# Fitting a nanobody to the strands of a DUF2442 protein

A surface built from β-strands poses a mixed chemical problem. Hydrophobic side chains that favor burial lie beside charged groups and backbone atoms that need water or a polar partner. A binder has to cover the first kind without stranding the second. The target here, a DUF2442 domain-containing protein from Sphingobacteriaceae, offers such a surface, and the binder is a nanobody.

Target sequence: MGIIEIKDIQFIGNSAMMLFLSNDRTFIVPLDKFEKIAQLDAEQRADYEVIDGDSLSFLAIDDIYSIYELMGL

Starting nanobody: QVQLVESGGGLAQAGGSLRLSCAASGRISGTIPMAWFRQPPGKEREFVAAGIWGEGSTYYADSVKGRFTISRDNAKNTVYLQMNSLKPEDTAVYYCAALERNPNGRGEALEYWGQGTQVTVSS

Folding the sequences together gives this model.
Amino acid sequence: MGIIEIKDIQFIGNSAMMLFLSNDRTFIVPLDKFEKIAQLDAEQRADYEVIDGDSLSFLAIDDIYSIYELMGL
Amino acid sequence: QVQLVESGGGLAQAGGSLRLSCAASGRISGTIPMAWFRQPPGKEREFVAAGIWGEGSTYYADSVKGRFTISRDNAKNTVYLQMNSLKPEDTAVYYCAALERNPNGRGEALEYWGQGTQVTVSS
């Protein structure tokens, strides 16, 4: 938990997102509770940053999402 | 190269059960997520459940947690979706998918889909 970082993210349609983690595991985030993320178009989805390794930020969204929030922890 | 074929759909009563199967006819790594999505009438395709069997991980949409169970028969290269306590709102075409990381894309996975199987739940 303390050293797991987000390496990459990839979407599956508009209803799920894969997180690729620094421990070489994949986590799948259902987007039914992340409506702002679900509404991003393809260009907006690609325009993201990982902050401090554990927080996800999209240019199109003011909110910043921690890895723990995304994983439901 | 990977072909996915769904089966097991049909008509059920509310409160009933169905079990969907997804047979893969190509090589699929145990590290590639296998998932079920569904498309209700007049709606967009939505995530239902996924599993990553090399990792032992499963994932569910909130609307199906506690009612649906995704599983795999390792020997048969087949993924199942056990659907219990069915509701009319579960009526949809159910699709099996294999979801591969796209090494050349940001934001969009490589997706391999079956043709779908119809599930209809009457009240």

All structures and binding effects below come from computation rather than measurement. Residues are numbered sequentially along each chain, not by an antibody scheme. Each design is made from, and compared with, the best one so far, called the working design.

## CDR3 and CDR2 against the strands

What R101Y and G107Y together produce is far weaker predicted binding. In the starting nanobody, Arg101 forms a salt bridge with the target's Asp8 and lies against its Phe20, while Gly107 makes a backbone-to-backbone hydrogen bond with the target's Phe11. The variant has no reliable placement on the target. Losing the charge or crowding the glycine's position could each be responsible.

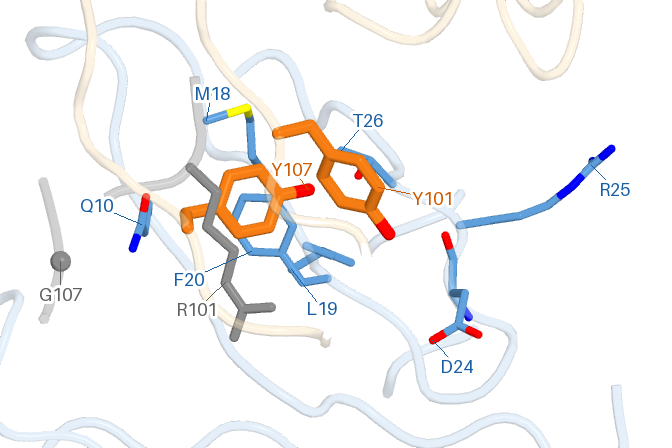
G107Y and R101Y overlaid on the earlier pose near the target's Gln10, Met18 and Phe20, with old side chains gray, new ones orange and target residues blue. Throughout, dashed lines are the polar contacts of just the one model drawn; the discussion ignores those that don't recur across predictions.

N102Y, set against the working design, is predicted to be much weaker. The binder's Asn102 uses its backbone to hydrogen-bond with the target's Gln10. Tyrosine has the same backbone atoms, yet the complex can no longer be modelled with confidence. The contacts do not explain this, although a large ring might disturb the loop shape that presents those atoms.

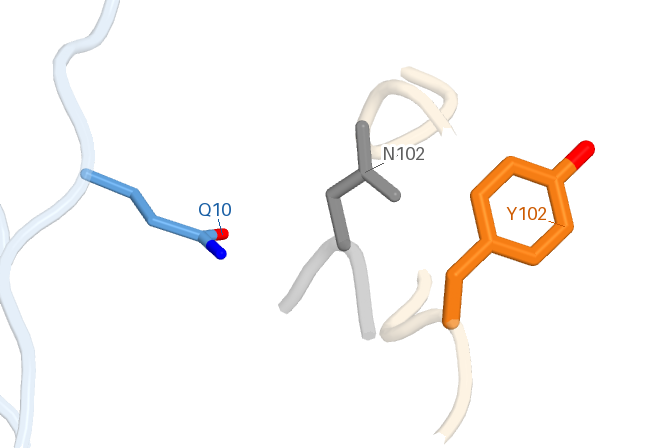
N102Y overlaid on the earlier pose, beside the target's Gln10.

The E55A variant is predicted to bind less strongly. Glu55, in CDR2, rests against the target's Arg25 and hydrogen-bonds to the backbone of its Thr26. Alanine only grazes Arg25 and loses the bond, which suggests that this position benefits from reach and a polar tip.

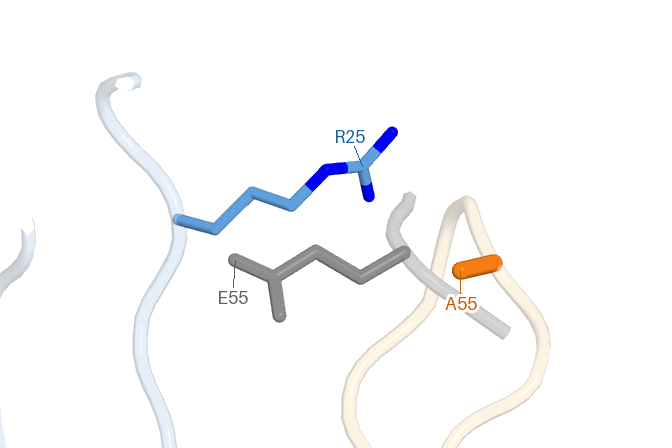
E55A beside the target's Arg25, with the old binder overlaid on the new pose.

What L99G, R106E and A109G do to predicted binding is reduce it sharply. In the working design, Leu99 covers the target's Ile12 and Met18, Arg106 meets its Ala46 and Tyr48, and Ala109 bonds to the backbone of its Phe11. No dependable pose emerges for the variant. It removes hydrophobic bulk, reverses a charge and adds two flexible glycines, so the causes cannot be separated.

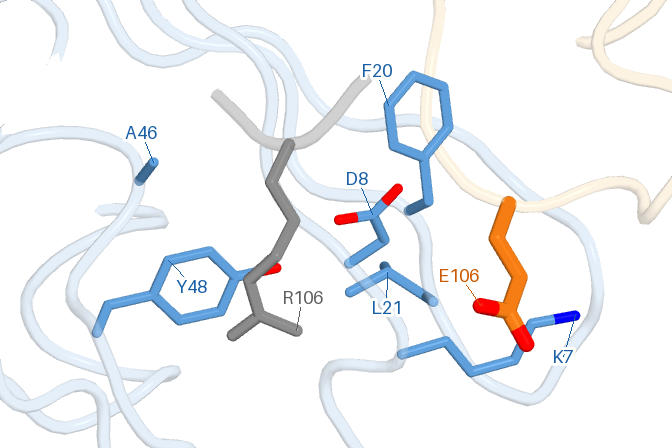
R106E overlaid on the earlier pose, with target residues including Lys7, Asp8, Ala46 and Tyr48.

As a result of R101N, predicted affinity falls steeply. Asparagine is short and neutral, so it cannot reproduce the salt bridge to the target's Asp8 and offers less surface to its Phe20. This replacement alone leaves the binding mode uncertain, pointing to a need for arginine's charge, its length or both.

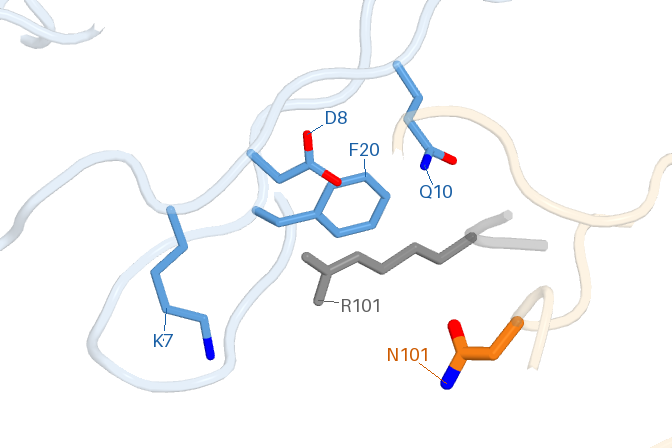
R101N overlaid on the earlier pose, near the target's Lys7, Asp8, Gln10 and Phe20.

The next design carries A50L, R101S and G107I, and it is predicted to be by far the weaker binder. Ala50 only brushes the target's Ile28, and with no trustworthy pose we cannot tell whether leucine fits there. Losing Arg101 could be enough, as the asparagine variant suggests, while isoleucine adds branched bulk where Gly107 meets the target's backbone. The starting nanobody remains the working design.

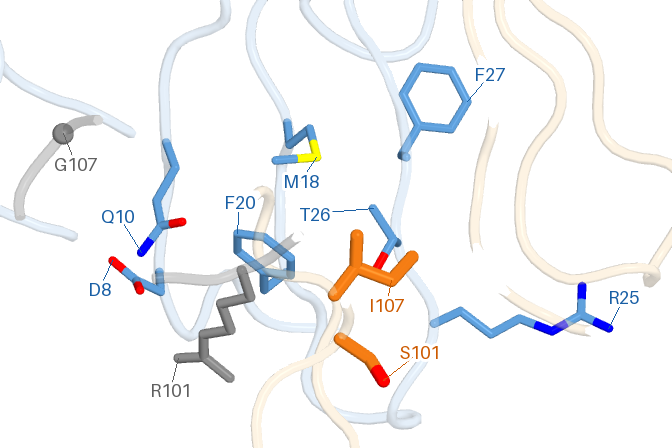
R101S and G107I overlaid on the earlier pose, with target residues including Asp8, Gln10, Met18 and Phe20.

## Position 59 and the middle of CDR3

What A50N, Y59F and R106Q produce is weaker modelled binding. Asn50 now lies against the target's Ile28. Phe59, lacking tyrosine's hydroxyl, loses the hydrogen bond to the target's Thr26 backbone and trades contact with Ile28 for Pro30, while keeping Phe27. Gln106 gives up the arginine's contacts, and the binder's Phe47 parts from the target's Ser15 and Ala16. The gains, including a salt bridge from the binder's Glu55 to the target's Arg25, apparently do not cover these losses.

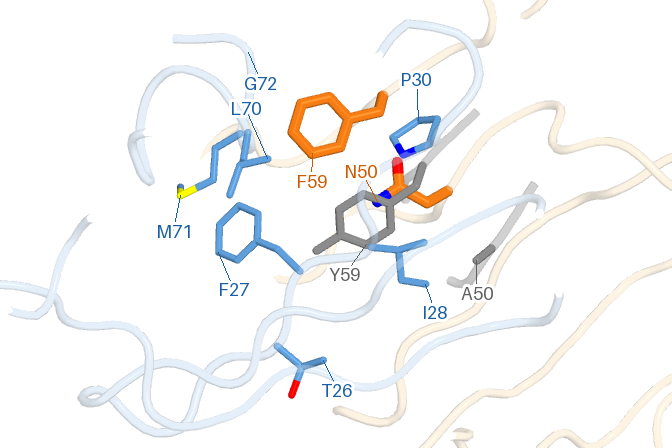
Y59F and A50N, with target residues including Thr26, Phe27, Ile28 and Pro30.

Against the working design, E108D is predicted to be stronger. Aspartate is one methylene shorter than glutamate but keeps the salt bridge to the target's Arg45. Elsewhere, the binder's Trp113 comes to rest on the target's Ile12, while Asp62 and Arg101 shed some contacts. The shorter side chain may let the loop settle differently, though the contacts give no clear reason for the gain. This becomes the working design.

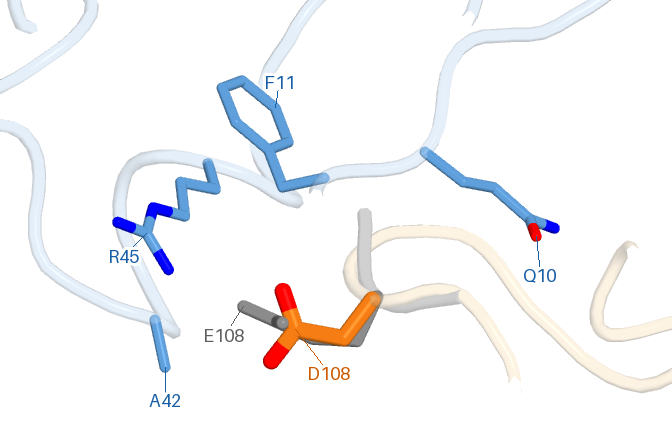
E108D near the target's Gln10, Phe11, Ala42 and Arg45.

The variant with G105R, G107A and D108Y is expected to bind far less strongly. The two glycines supply backbone hydrogen bonds to the target's Gln10 and Phe11, respectively, and Asp108 pairs with its Arg45. The variant's position on the target is unresolved. Glycine permits backbone angles that other residues resist, so loop strain is plausible, but so is a cost from exchanging the acid for a ring.

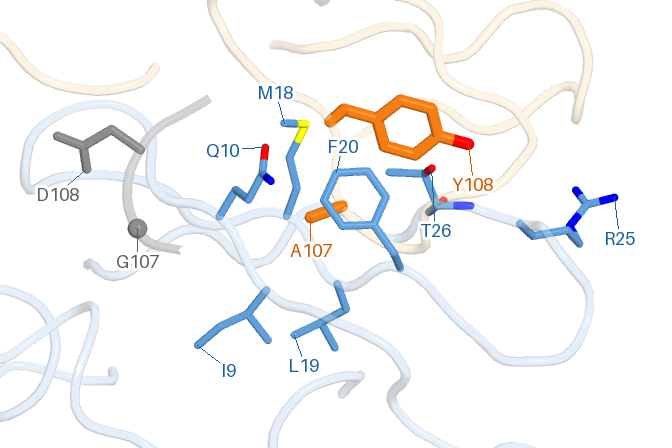
G107A and D108Y overlaid on the earlier pose, with target residues including Ile9, Gln10, Met18 and Phe20.

## Around positions 55 and 109

What E55P does to modelled binding is reduce it greatly. In the working design, Glu55 bonds to the target's Arg25 through its own backbone, packs against that residue and reaches the Thr26 backbone. Proline has no polar tip, lacks a backbone NH and restricts the chain. No convincing complex results, perhaps because it adds distortion to the loss of reach seen with alanine.

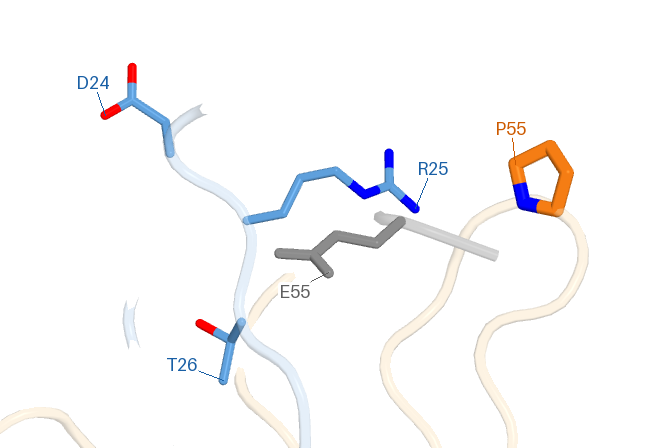
E55P overlaid on the earlier pose, beside the target's Asp24, Arg25 and Thr26.

With A109P, predicted affinity holds about level. Proline gives up alanine's backbone hydrogen bond to the target's Phe11 but lays its ring against Met18. The binder's Asp62 regains contacts with the target's Asp32 and Lys33, while losses elsewhere include the salt bridge from Asp108 to the target's Arg45. The exchanges seem to cancel, and the working design keeps alanine.

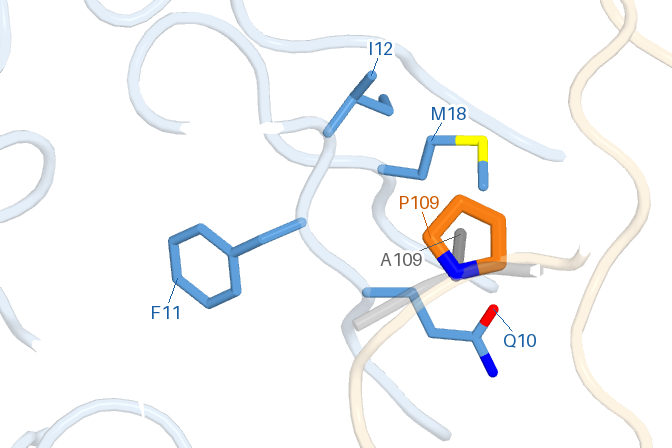
A109P beside the target's Gln10, Phe11, Ile12 and Met18.

A design with P33F, E55W and E111Y is expected to be much the weaker binder. Pro33 normally sits on the target's Ile28, Glu55 on its Arg25 and Glu111 on its Ile12. All three become bulky aromatics, and the variant cannot be placed with any certainty. Rings help only where there is room, and any of these could be crowding an occupied surface.

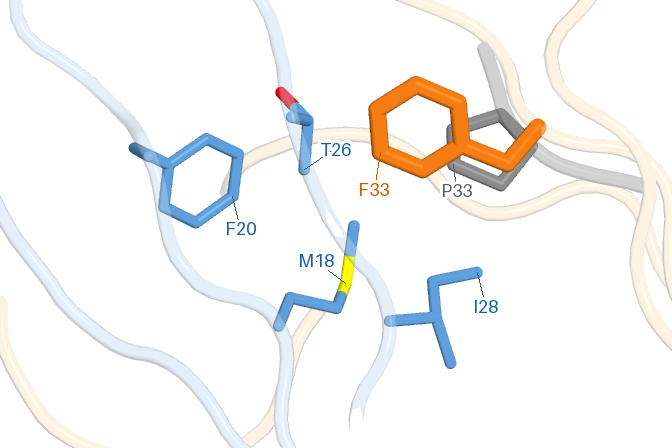
P33F with the target's Met18, Phe20, Thr26 and Ile28.

What E55Q and A109P produce together is tighter predicted binding. Gln55 preserves glutamate's hydrogen bonds and its packing on the target's Arg25, and adds packing on Thr26. Pro109 now touches the target's Gln10, Ile12 and Met18, while the binder's Arg106 and Asp108 lose their contacts with Ala46, Tyr48 and Arg45 of the target.

Because A109P alone makes little difference, glutamine probably supplies the predicted gain, by itself or in cooperation with proline. Its neutral amide keeps glutamate's reach and may be cheaper to remove from water. Both replacements enter the working design.

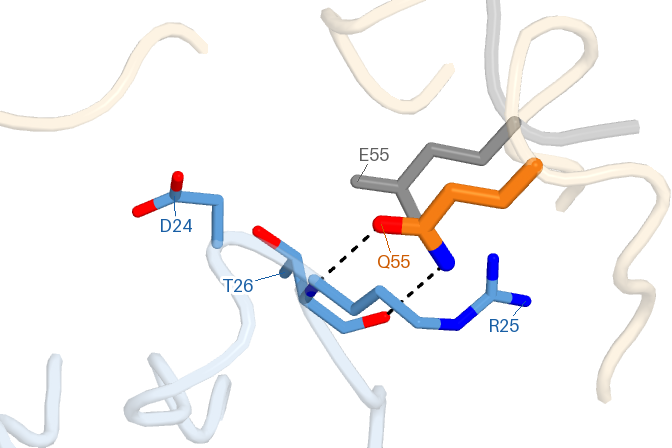
E55Q beside the target's Asp24, Arg25 and Thr26.

## In and around the hydrophobic patch

Compared with the working design, N104F is predicted to be roughly equivalent. Neither asparagine nor phenylalanine makes a lasting contact with the target from this CDR3 position. A hydrophobic ring seems to add nothing without a surface to cover, and it is not kept.

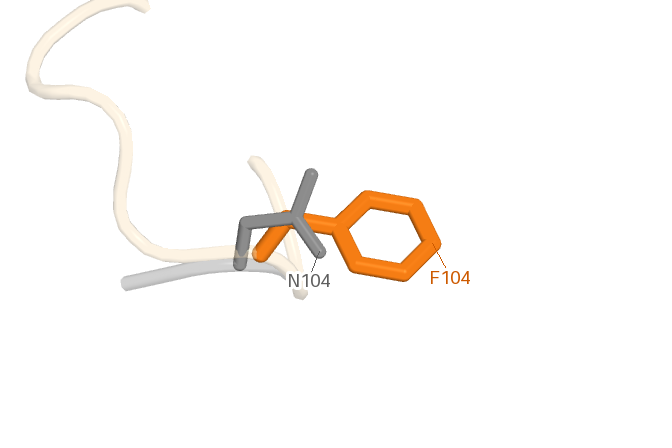
N104F, with no target residue close enough to be drawn.

The I52L variant is predicted to bind much less strongly. Both side chains touch the target's Thr26 and Ile28, so their immediate partners do not explain the drop. Nearby, the binder's Pro33 loses contact with Ile28, and its Ser57 gains a hydrogen bond to the target's Arg25. Isoleucine branches closer to the backbone than leucine does, and that shape may hold the neighboring loops in a better arrangement.

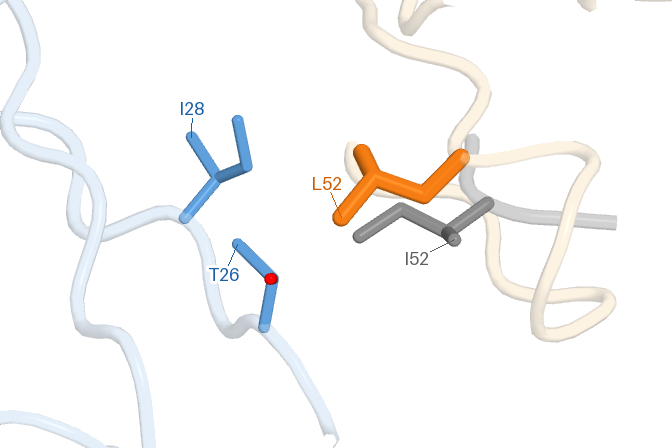
I52L against the target's Thr26 and Ile28.

What L99I and G105Q do to predicted binding is reduce it. Ile99 still covers the target's Ile12 and Met18, whereas Gln105 loses glycine's backbone hydrogen bond to Gln10 and hardly reaches that residue. The binder's Arg106 and Pro109 each gain a contact, apparently without compensating. The lost bond is the visible cost, but a poorer fit at position 99 is also possible.

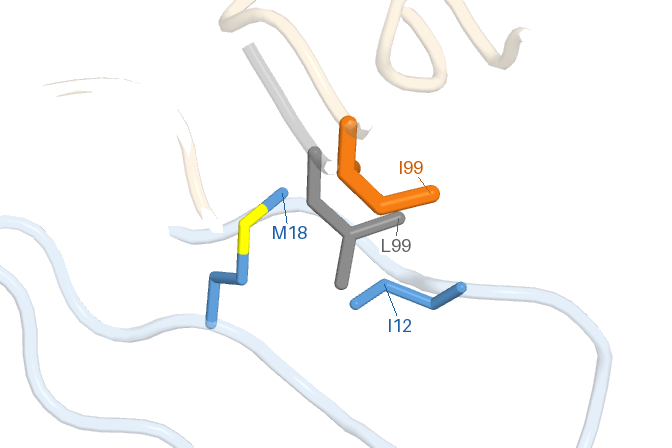
L99I against the target's Ile12 and Met18.

As a result of G30S, D108E and L110I, predicted affinity increases. Positions 30 and 110 have no persistent target contact before or after, and either acid at 108 only skims the target's Gln10 and Phe11. The new contact lies elsewhere, between the binder's Pro33 and the target's Met18, which suggests an indirect effect on loop shape that cannot be assigned to one replacement. All three enter the working design, returning position 108 to glutamate.

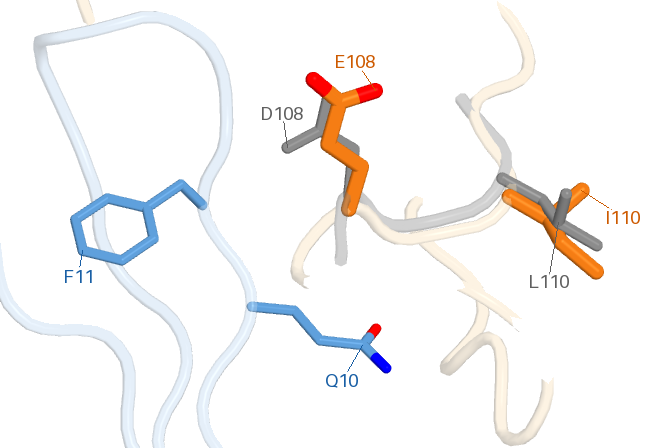
D108E and L110I, with the target's Gln10 and Phe11.

The Y59L variant is predicted to be the weaker binder by a wide margin. Leucine touches the target's Ile28 and Pro30 but loses tyrosine's packing on Phe27 and its hydrogen bond to the Thr26 backbone. The binder's Phe47 and Asp62 also lose contacts. The same Thr26 bond disappears in the design containing Y59F, so both results fit a role for the hydroxyl as well as the ring.

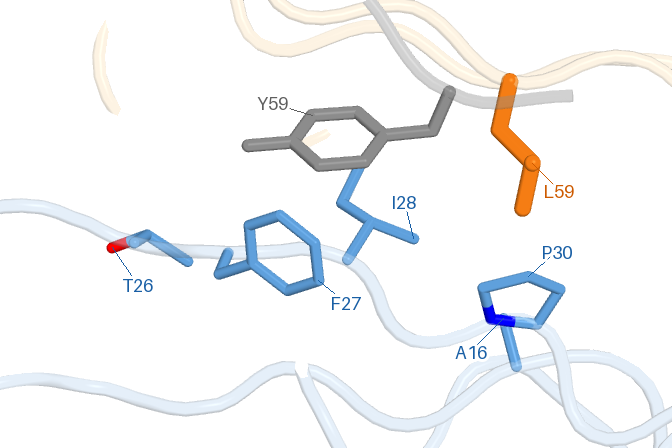
Y59L among the target's Ala16, Thr26, Phe27, Ile28 and Pro30.

## The interface as a whole

The best design overall differs from the start by G30S, E55Q, A109P and L110I. It is predicted to bind far better, with a confidently modelled interface.

Final nanobody: QVQLVESGGGLAQAGGSLRLSCAASGRISSTIPMAWFRQPPGKEREFVAAGIWGQGSTYYADSVKGRFTISRDNAKNTVYLQMNSLKPEDTAVYYCAALERNPNGRGEPIEYWGQGTQVTVSS

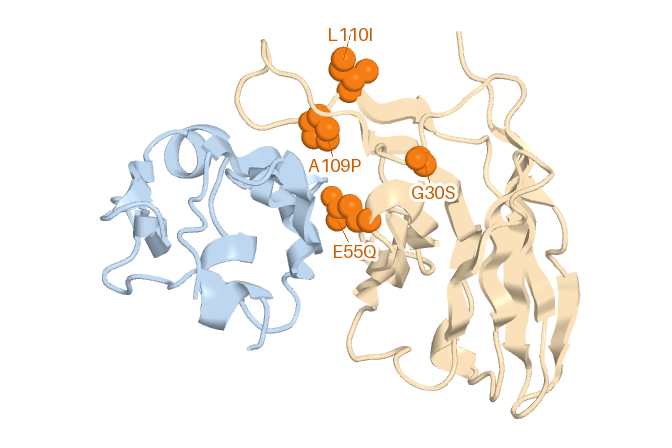
The final complex, with the target pale blue, the binder pale orange and side chains that differ from the start as orange spheres.

The predictions favor a binder that covers the target's Ile12, Met18 and Ile28 with closely fitted hydrophobic side chains. The binder's Pro33, Ile52, Leu99 and Pro109 do this from the loops, joined by Phe37, Phe47 and Trp113 from the framework. Shape appears to matter as much as hydrophobicity, especially at position 52.

Around that patch, the predictions favor arginine at binder position 101 for the target's Asp8 and Phe20, tyrosine at 59 for its Thr26 and Phe27, and a long, neutral, polar side chain at 55 for its Arg25 and Thr26. They also favor retaining Asn102 and Gly107, whose backbones meet the target's Gln10 and Phe11, although Gly107 is never changed alone. The salt bridge to the target's Arg45 appears dispensable.

The changes to avoid, on this computed evidence, are removing Arg101 or Tyr59, exchanging Ile52 for leucine, putting alanine or proline at 55, and introducing large rings where the loops already lie close to the target.